# Side-chain changes in a nanobody against a DUF982 domain-containing protein

Target, a DUF982 domain-containing protein: MENGPDKGFQQPVVISLDQGGEPIAVRNTRQATDLLLTQWPARRGPRHRDAVDACLKVLDGHRSTVDARNAFIEAAEEAGILVGESAH

Starting nanobody, numbered sequentially along the chain: QVQLVESGGGLVQTGDSLRLSCAASGRTSSILLLGWFRQAPGKERELVAAIYRKIGITYYADFAKGRFTISRDNAKNMLYLRMSSLKPEDTAVYYCAAIARGERGPADDFFDYWGQGTQVTVSS

Backbone model:
Amino acid sequence: MENGPDKGFQQPVVISLDQGGEPIAVRNTRQATDLLLTQWPARRGPRHRDAVDACLKVLDGHRSTVDARNAFIEAAEEAGILVGESAH
Amino acid sequence: QVQLVESGGGLVQTGDSLRLSCAASGRTSSILLLGWFRQAPGKERELVAAIYRKIGITYYADFAKGRFTISRDNAKNMLYLRMSSLKPEDTAVYYCAAIARGERGPADDFFDYWGQGTQVTVSS
């Protein structure tokens, strides 16, 4: 499910980058990549790099946005910042 | 494998501009993402900017937005960082880095390849 150059997610993923911060609805692969590269919590595990790899491959045209979204969810769970992955 | 070599650092004054260069060699066609990081004394290394090699999508840290421009020249295998309106807090060692297809760097870094760094010093 490709949505132009930003590579839209079929459903948003909601994260919170810090305690008490406003939730962020992550709607596409480019937005996800920006967060992973520039805003992610300092301690990073293997799911963070998996998500970076998946998002880059979607932008390269070699993976589906479903794969990138799933990898992003796992990275957010690893970082303890996942709020929701609801279809709504 | 990829080799990265930075150049262009130096001593400049507050308000000056400076352009850093990074020459990539080796299996450069495998590079997905190129980036600049910096590390000031006593601080952790932080991303400055990154560029997706193939189509040029860019990402910037907040402190870099509006002042720094990342670019690349795929034909010459060069990565650039143009820094303007420099401030003393921009003083750091600047590193070129790359993520390559099918590669995995050390477990505690998410970029696979790193240059040796170039010093930028901004005096007040």

All structures and effects on binding described here are computed predictions, plausible but not measured.

## The CDR loops and the helix bearing target Leu56

Trial 1 made the change Leu32Gly in CDR1, and the variant ranked far worse than its parent, the starting design. Binder Leu32 had rested against target Leu56, whereas the glycine variant could not be placed reliably on the target. Glycine offers no side chain to cover a leucine and also loosens the backbone, and either effect could have mattered.

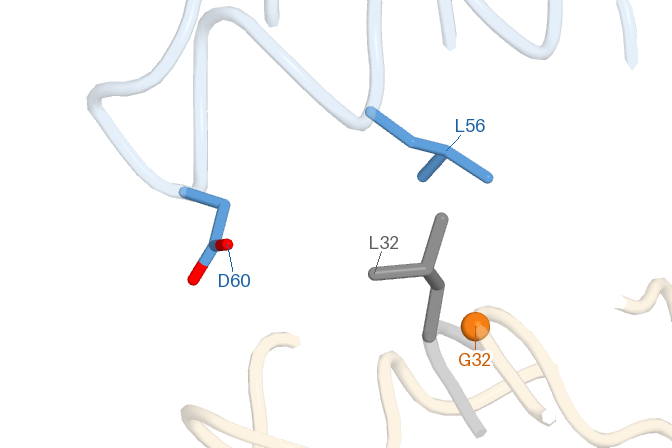
Leu32Gly, with the old side chain in gray, the new residue in orange, and target Leu56 and Asp60 in blue. The close-ups each come from a single predicted structure, whose polar contacts are dashed; only those that persist from model to model count as bonds in the text.

Trial 2 combined Tyr52Arg in CDR2 with Ala100Tyr, Phe110His and Asp112Glu in CDR3, and scored far below the parent. Binder Tyr52 had hydrogen-bonded to target Asp60, and binder Phe110 had lain against target Leu37, His48 and Arg49. That arginine had also formed a salt bridge with binder Asp112. No dependable complex emerged, and the loss could not be traced to any one change.

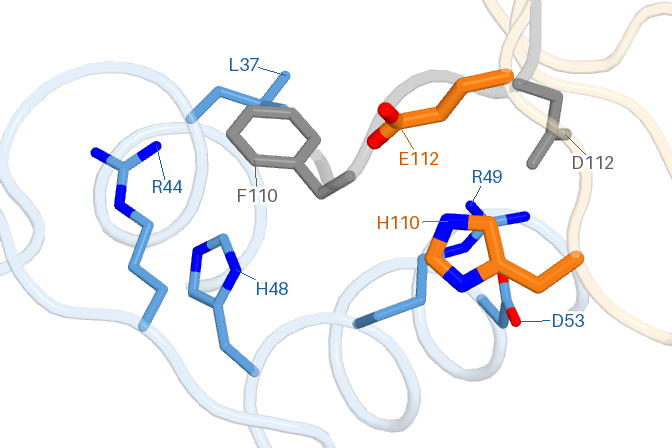
Phe110His and Asp112Glu overlaid on the parent's pose, near target Leu37, His48 and Arg49.

In trial 3, Ile55Thr in CDR2 ranked better, and the variant became the parent. Neither side chain kept a steady hold on the target, although nearby binder Tyr52 gained contact with target Leu56. The smaller, more polar threonine may have let the loop settle differently, but no contact of its own explained the gain.

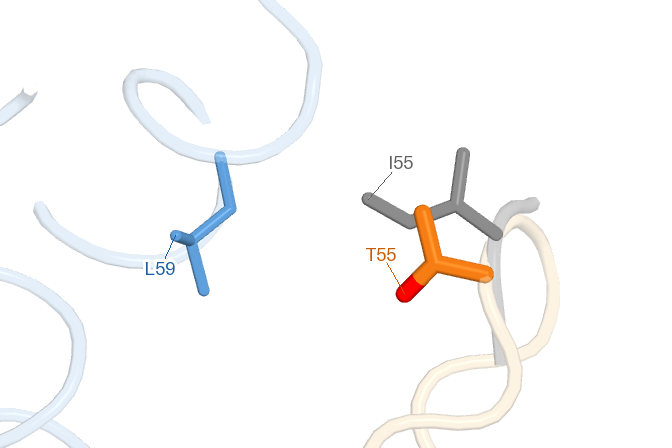
Ile55Thr near target Leu59.

Leu33Thr in CDR1, trial 4, was predicted to impair binding severely. Binder Leu33 had spanned target Leu37 and Leu56, which lie on separate helical stretches, and with threonine the binding geometry became uncertain. A short side chain that branches close to the backbone probably could not cover both leucines.

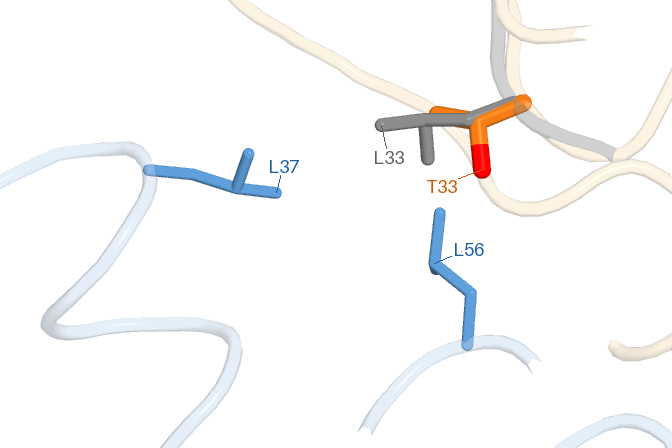
Leu33Thr superposed on the parent's pose, with target Leu37 and Leu56.

Trial 5 introduced Lys54Tyr in CDR2 and was far inferior by the score. Binder Lys54 had made a salt bridge with target Asp60, and the variant had no well-defined placement. A rigid, neutral ring was presumably a poor substitute for a flexible, positive side chain beside that aspartate.

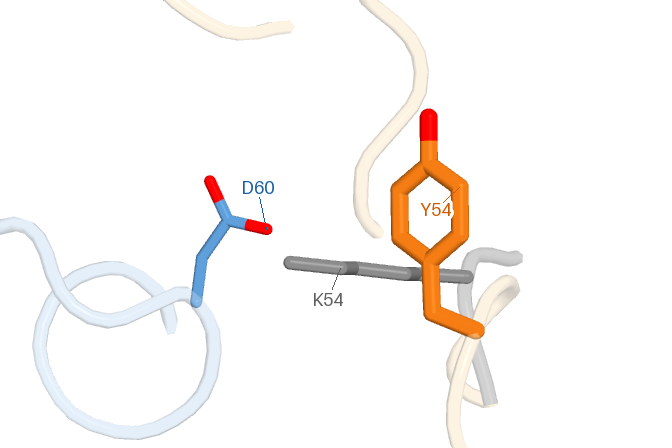
Lys54Tyr beside target Asp60.

## CDR3 and the surface around target Leu37

Trial 6 brought together Thr58Ala in CDR2 and Pro106Gly, Ala107Glu and Phe110Trp in CDR3. It scored above the parent, and all four changes were carried forward. Binder positions 58, 106 and 107 had no lasting contact before or after. Binder Trp110 kept the phenylalanine's contacts with target Leu37, Arg44 and His48 and its backbone hydrogen bond to target Arg49, and it also reached target Val52. The larger ring may have filled this site more fully, though its effect was not isolated.

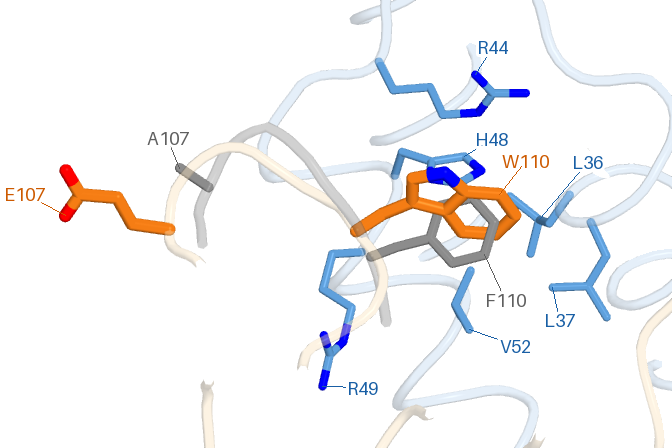
Phe110Trp and Ala107Glu, with target Leu37, Arg44, His48, Arg49 and Val52.

With Leu32Phe and Leu33Phe in CDR1, Tyr59His in CDR2 and Arg101His in CDR3, trial 7 ranked far worse. In the parent, the two CDR1 leucines had covered target Leu56, binder Tyr59 had lain along target Thr33, Asp34 and Leu37, and binder Arg101 had paired with target Asp60. The variant gave no trustworthy arrangement. The phenylalanines may have crowded the interface, while histidine offers less surface than tyrosine and usually lacks arginine's charge.

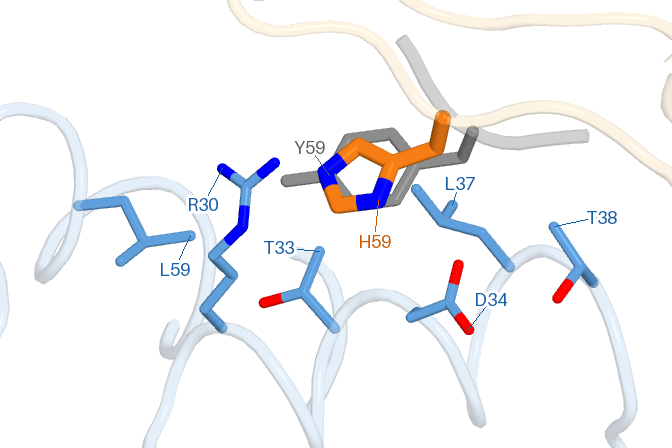
Tyr59His among target Arg30, Thr33, Asp34 and Leu37.

Trial 8 carried Leu32Ile, Tyr52Ile, Arg104Val and the reversion Trp110Phe, and it scored far below the parent. Binder Ile32 still met target Leu56. Binder Ile52 lay against target Leu56 and Leu59 but lost the hydrogen bond to target Asp60. Binder Val104 removed a like-charge pairing with target Arg49, along with most of the packing there. Binder Phe110 retained target Arg44 and His48 but lost Leu37, Val52 and the backbone bond to Arg49. A looser CDR3 was a plausible cause, but phenylalanine had served in earlier parents, so the reversion alone was unlikely to explain the drop.

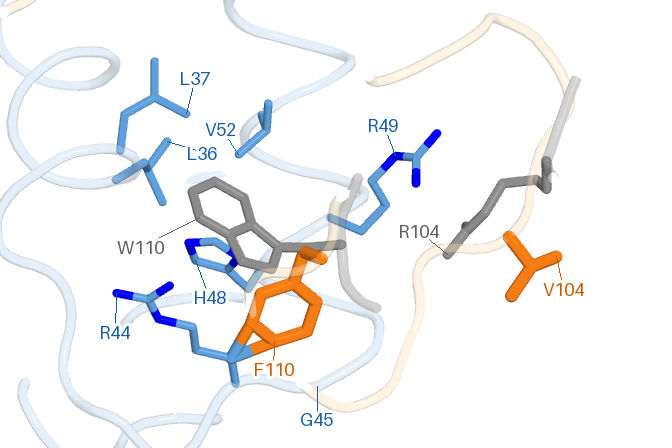
Trp110Phe and Arg104Val, with target Leu37, Arg44, His48, Arg49 and Val52.

## CDR2 beside target Leu59 and Asp60

In trial 9, Tyr52Thr was predicted to improve binding greatly, and it was kept in the new parent. The tyrosine had pressed against target Leu56 and Asp60 and hydrogen-bonded to the latter, whereas threonine only grazed target Leu56 and Leu59. Binder Lys54 traded its salt bridge with target Asp60 for packing against that residue and a hydrogen bond to its backbone. Binder Arg104 also stopped leaning on target Arg49.

Removing the bulky ring may have allowed CDR2 to sit more comfortably at the end of the helix. This single change showed that a residue with attractive contacts was not necessarily the best occupant of its position.

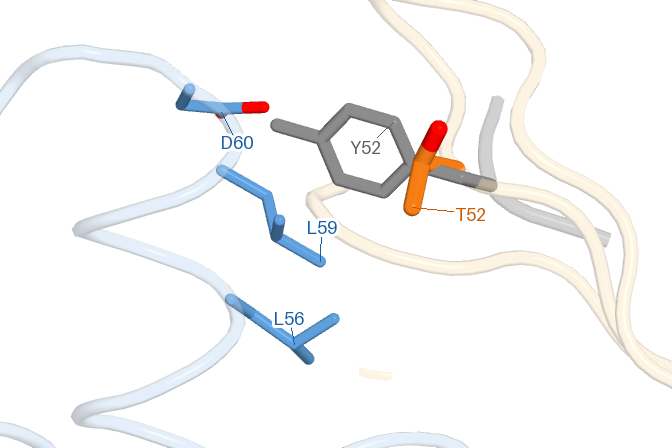
Tyr52Thr facing target Leu56, Leu59 and Asp60.

Trial 10 joined Thr52Trp to the CDR3 changes Ala100Pro, Gly105Asp and Glu107Asp, and was far inferior by the score. All four original residues had only skimmed the target, yet the variant found no convincing position on it. Tryptophan may have been too large for the site, or the proline and the loss of glycine may have reshaped CDR3.

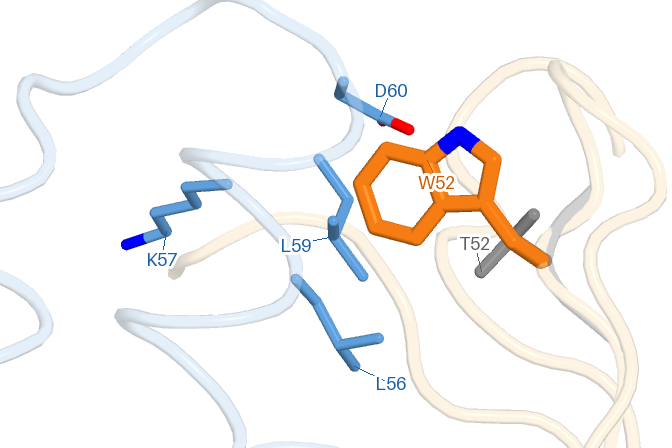
Thr52Trp overlaid on the parent's pose, with target Leu56, Lys57, Leu59 and Asp60.

Thr55Val, trial 11, ranked about level with the parent and was not retained. Like threonine, the similarly shaped valine only brushed target Leu59. Binder Ile57 gained contact with that leucine, to no evident benefit. The threonine's hydroxyl therefore seemed dispensable.

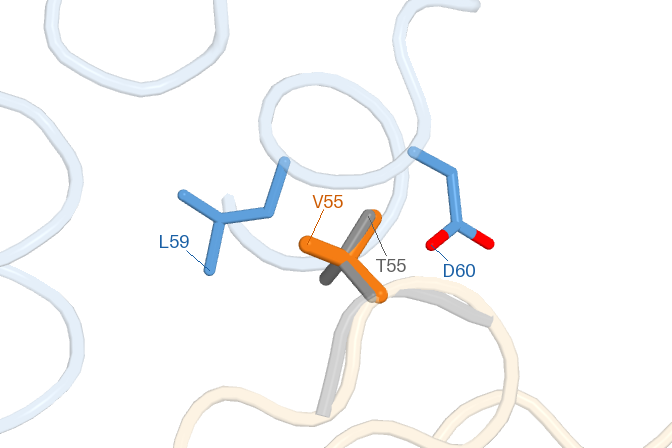
Thr55Val near target Leu59 and Asp60.

## The hydrophobic center and its rim

Trial 12 made the CDR1 change Leu33Val, which scored far below the parent. Valine held on to target Leu56 but no longer reached target Leu37. Binder Leu32 moved from target Leu56 to target Lys57 and His62, binder Thr52 settled against target Leu59, and binder Lys54 lost its hold on target Asp60. Since both nonpolar valine and polar threonine fared badly here, leucine's length and shape appeared to matter beyond its hydrophobicity.

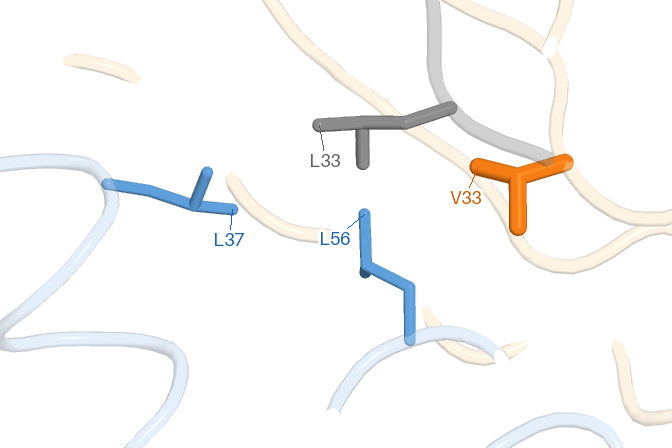
Leu33Val with target Leu37 and Leu56.

In trial 13, the CDR3 changes Ile99Glu, Ala100Gln, Gly105Asp and Trp110Thr were together predicted to impair binding greatly. Binder Ile99 had lain against target Arg49 and Leu56, and binder Trp110 had occupied the site around target Leu37 and Val52. The other two residues had scarcely met target Arg49. The variant's placement was unreliable, perhaps because it put a charge beside a leucine and removed a large ring at the same time.

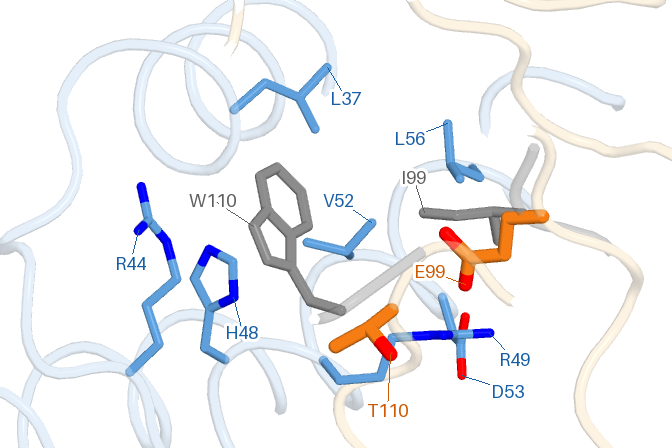
Trp110Thr and Ile99Glu superposed on the parent's pose, with target Leu37, Arg49, Val52 and Leu56.

Trp110Tyr on its own, in trial 14, scored about the same as the parent, so tryptophan stayed. Tyrosine preserved the contacts with target Leu37, Arg44 and His48 and the backbone hydrogen bond to target Arg49. It gave up target Val52 but added packing against Arg49. Either large aromatic side chain seemed to suit the site, and reaching target Val52 was apparently not essential.

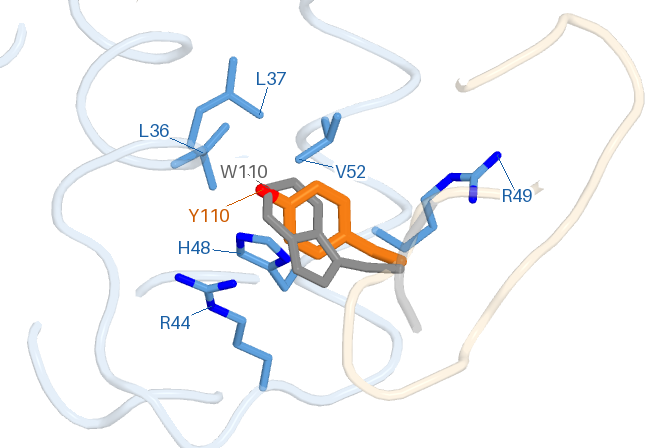
Trp110Tyr among target Leu37, Arg44, His48, Arg49 and Val52.

Trial 15 combined Leu33Tyr, Tyr59Trp, Glu103Asp and Asp112Pro across the three loops, and ranked far worse. Binder Leu33 and Tyr59 had shared target Leu37, while binder Glu103 and Asp112 had held target Arg49 through a backbone hydrogen bond and a salt bridge, respectively. No credible complex was predicted. Larger rings may have crowded the target leucine, and proline could not have kept the salt bridge, but these effects were not separated.

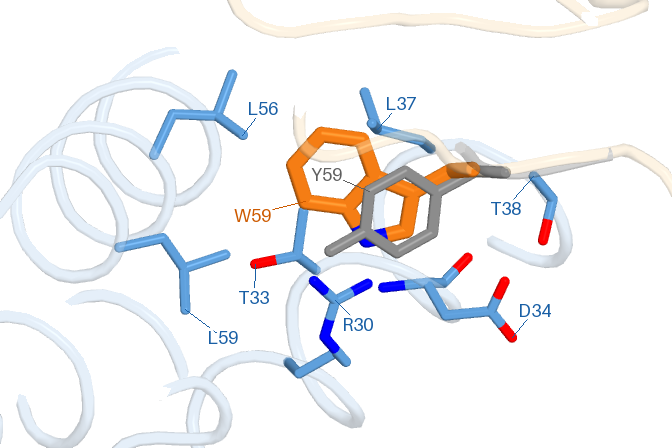
Tyr59Trp with target Arg30, Thr33, Asp34 and Leu37.

In trial 16, Thr55Met in CDR2 was neither superior nor inferior by the score, and threonine remained. Despite its length, methionine made the same glancing contact with target Leu59, as might be expected at a tolerant position on the rim.

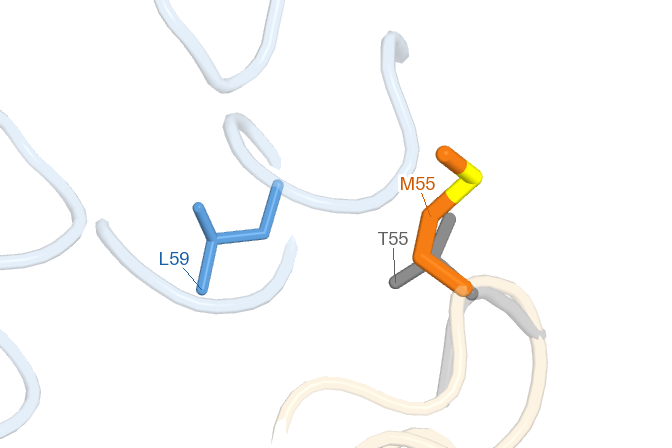
Thr55Met near target Leu59.

## The whole interface

The best design was the one from trial 9, carrying Tyr52Thr, Ile55Thr, Thr58Ala, Pro106Gly, Ala107Glu and Phe110Trp. It ranked far better than the start, and its interface was predicted with confidence.

Final nanobody: QVQLVESGGGLVQTGDSLRLSCAASGRTSSILLLGWFRQAPGKERELVAAITRKTGIAYYADFAKGRFTISRDNAKNMLYLRMSSLKPEDTAVYYCAAIARGERGGEDDWFDYWGQGTQVTVSS

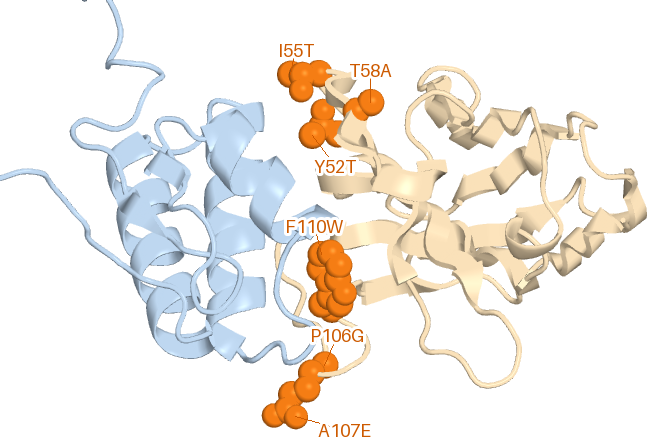
The final complex, with the target in pale blue, the binder in pale orange and the side chains that differ from the start as orange spheres.

The predictions favored a binder that covered target Leu37 and Leu56 with well-fitted hydrophobic side chains. Single changes supported leucine at binder positions 32 and 33, while binder Tyr59 and Ile99 shared this surface but were altered only in combinations. Binder position 110 suited a large aromatic residue, either tryptophan or tyrosine.

Around that center, the predictions favored binder Lys54 beside target Asp60 and a small threonine over tyrosine at binder position 52. The best design also held target Arg49 with the acidic binder Asp112 and with backbone hydrogen bonds from CDR3. Binder position 55 accepted threonine, valine or methionine about equally.

The clearest things to avoid in the binder were glycine at 32, short branched side chains at 33 and tyrosine at 54. Bulkier rings at 32, 33, 52 or 59, a charge at 99, a small residue at 110 and proline at 112 were also suspect, although that evidence came only from combined changes.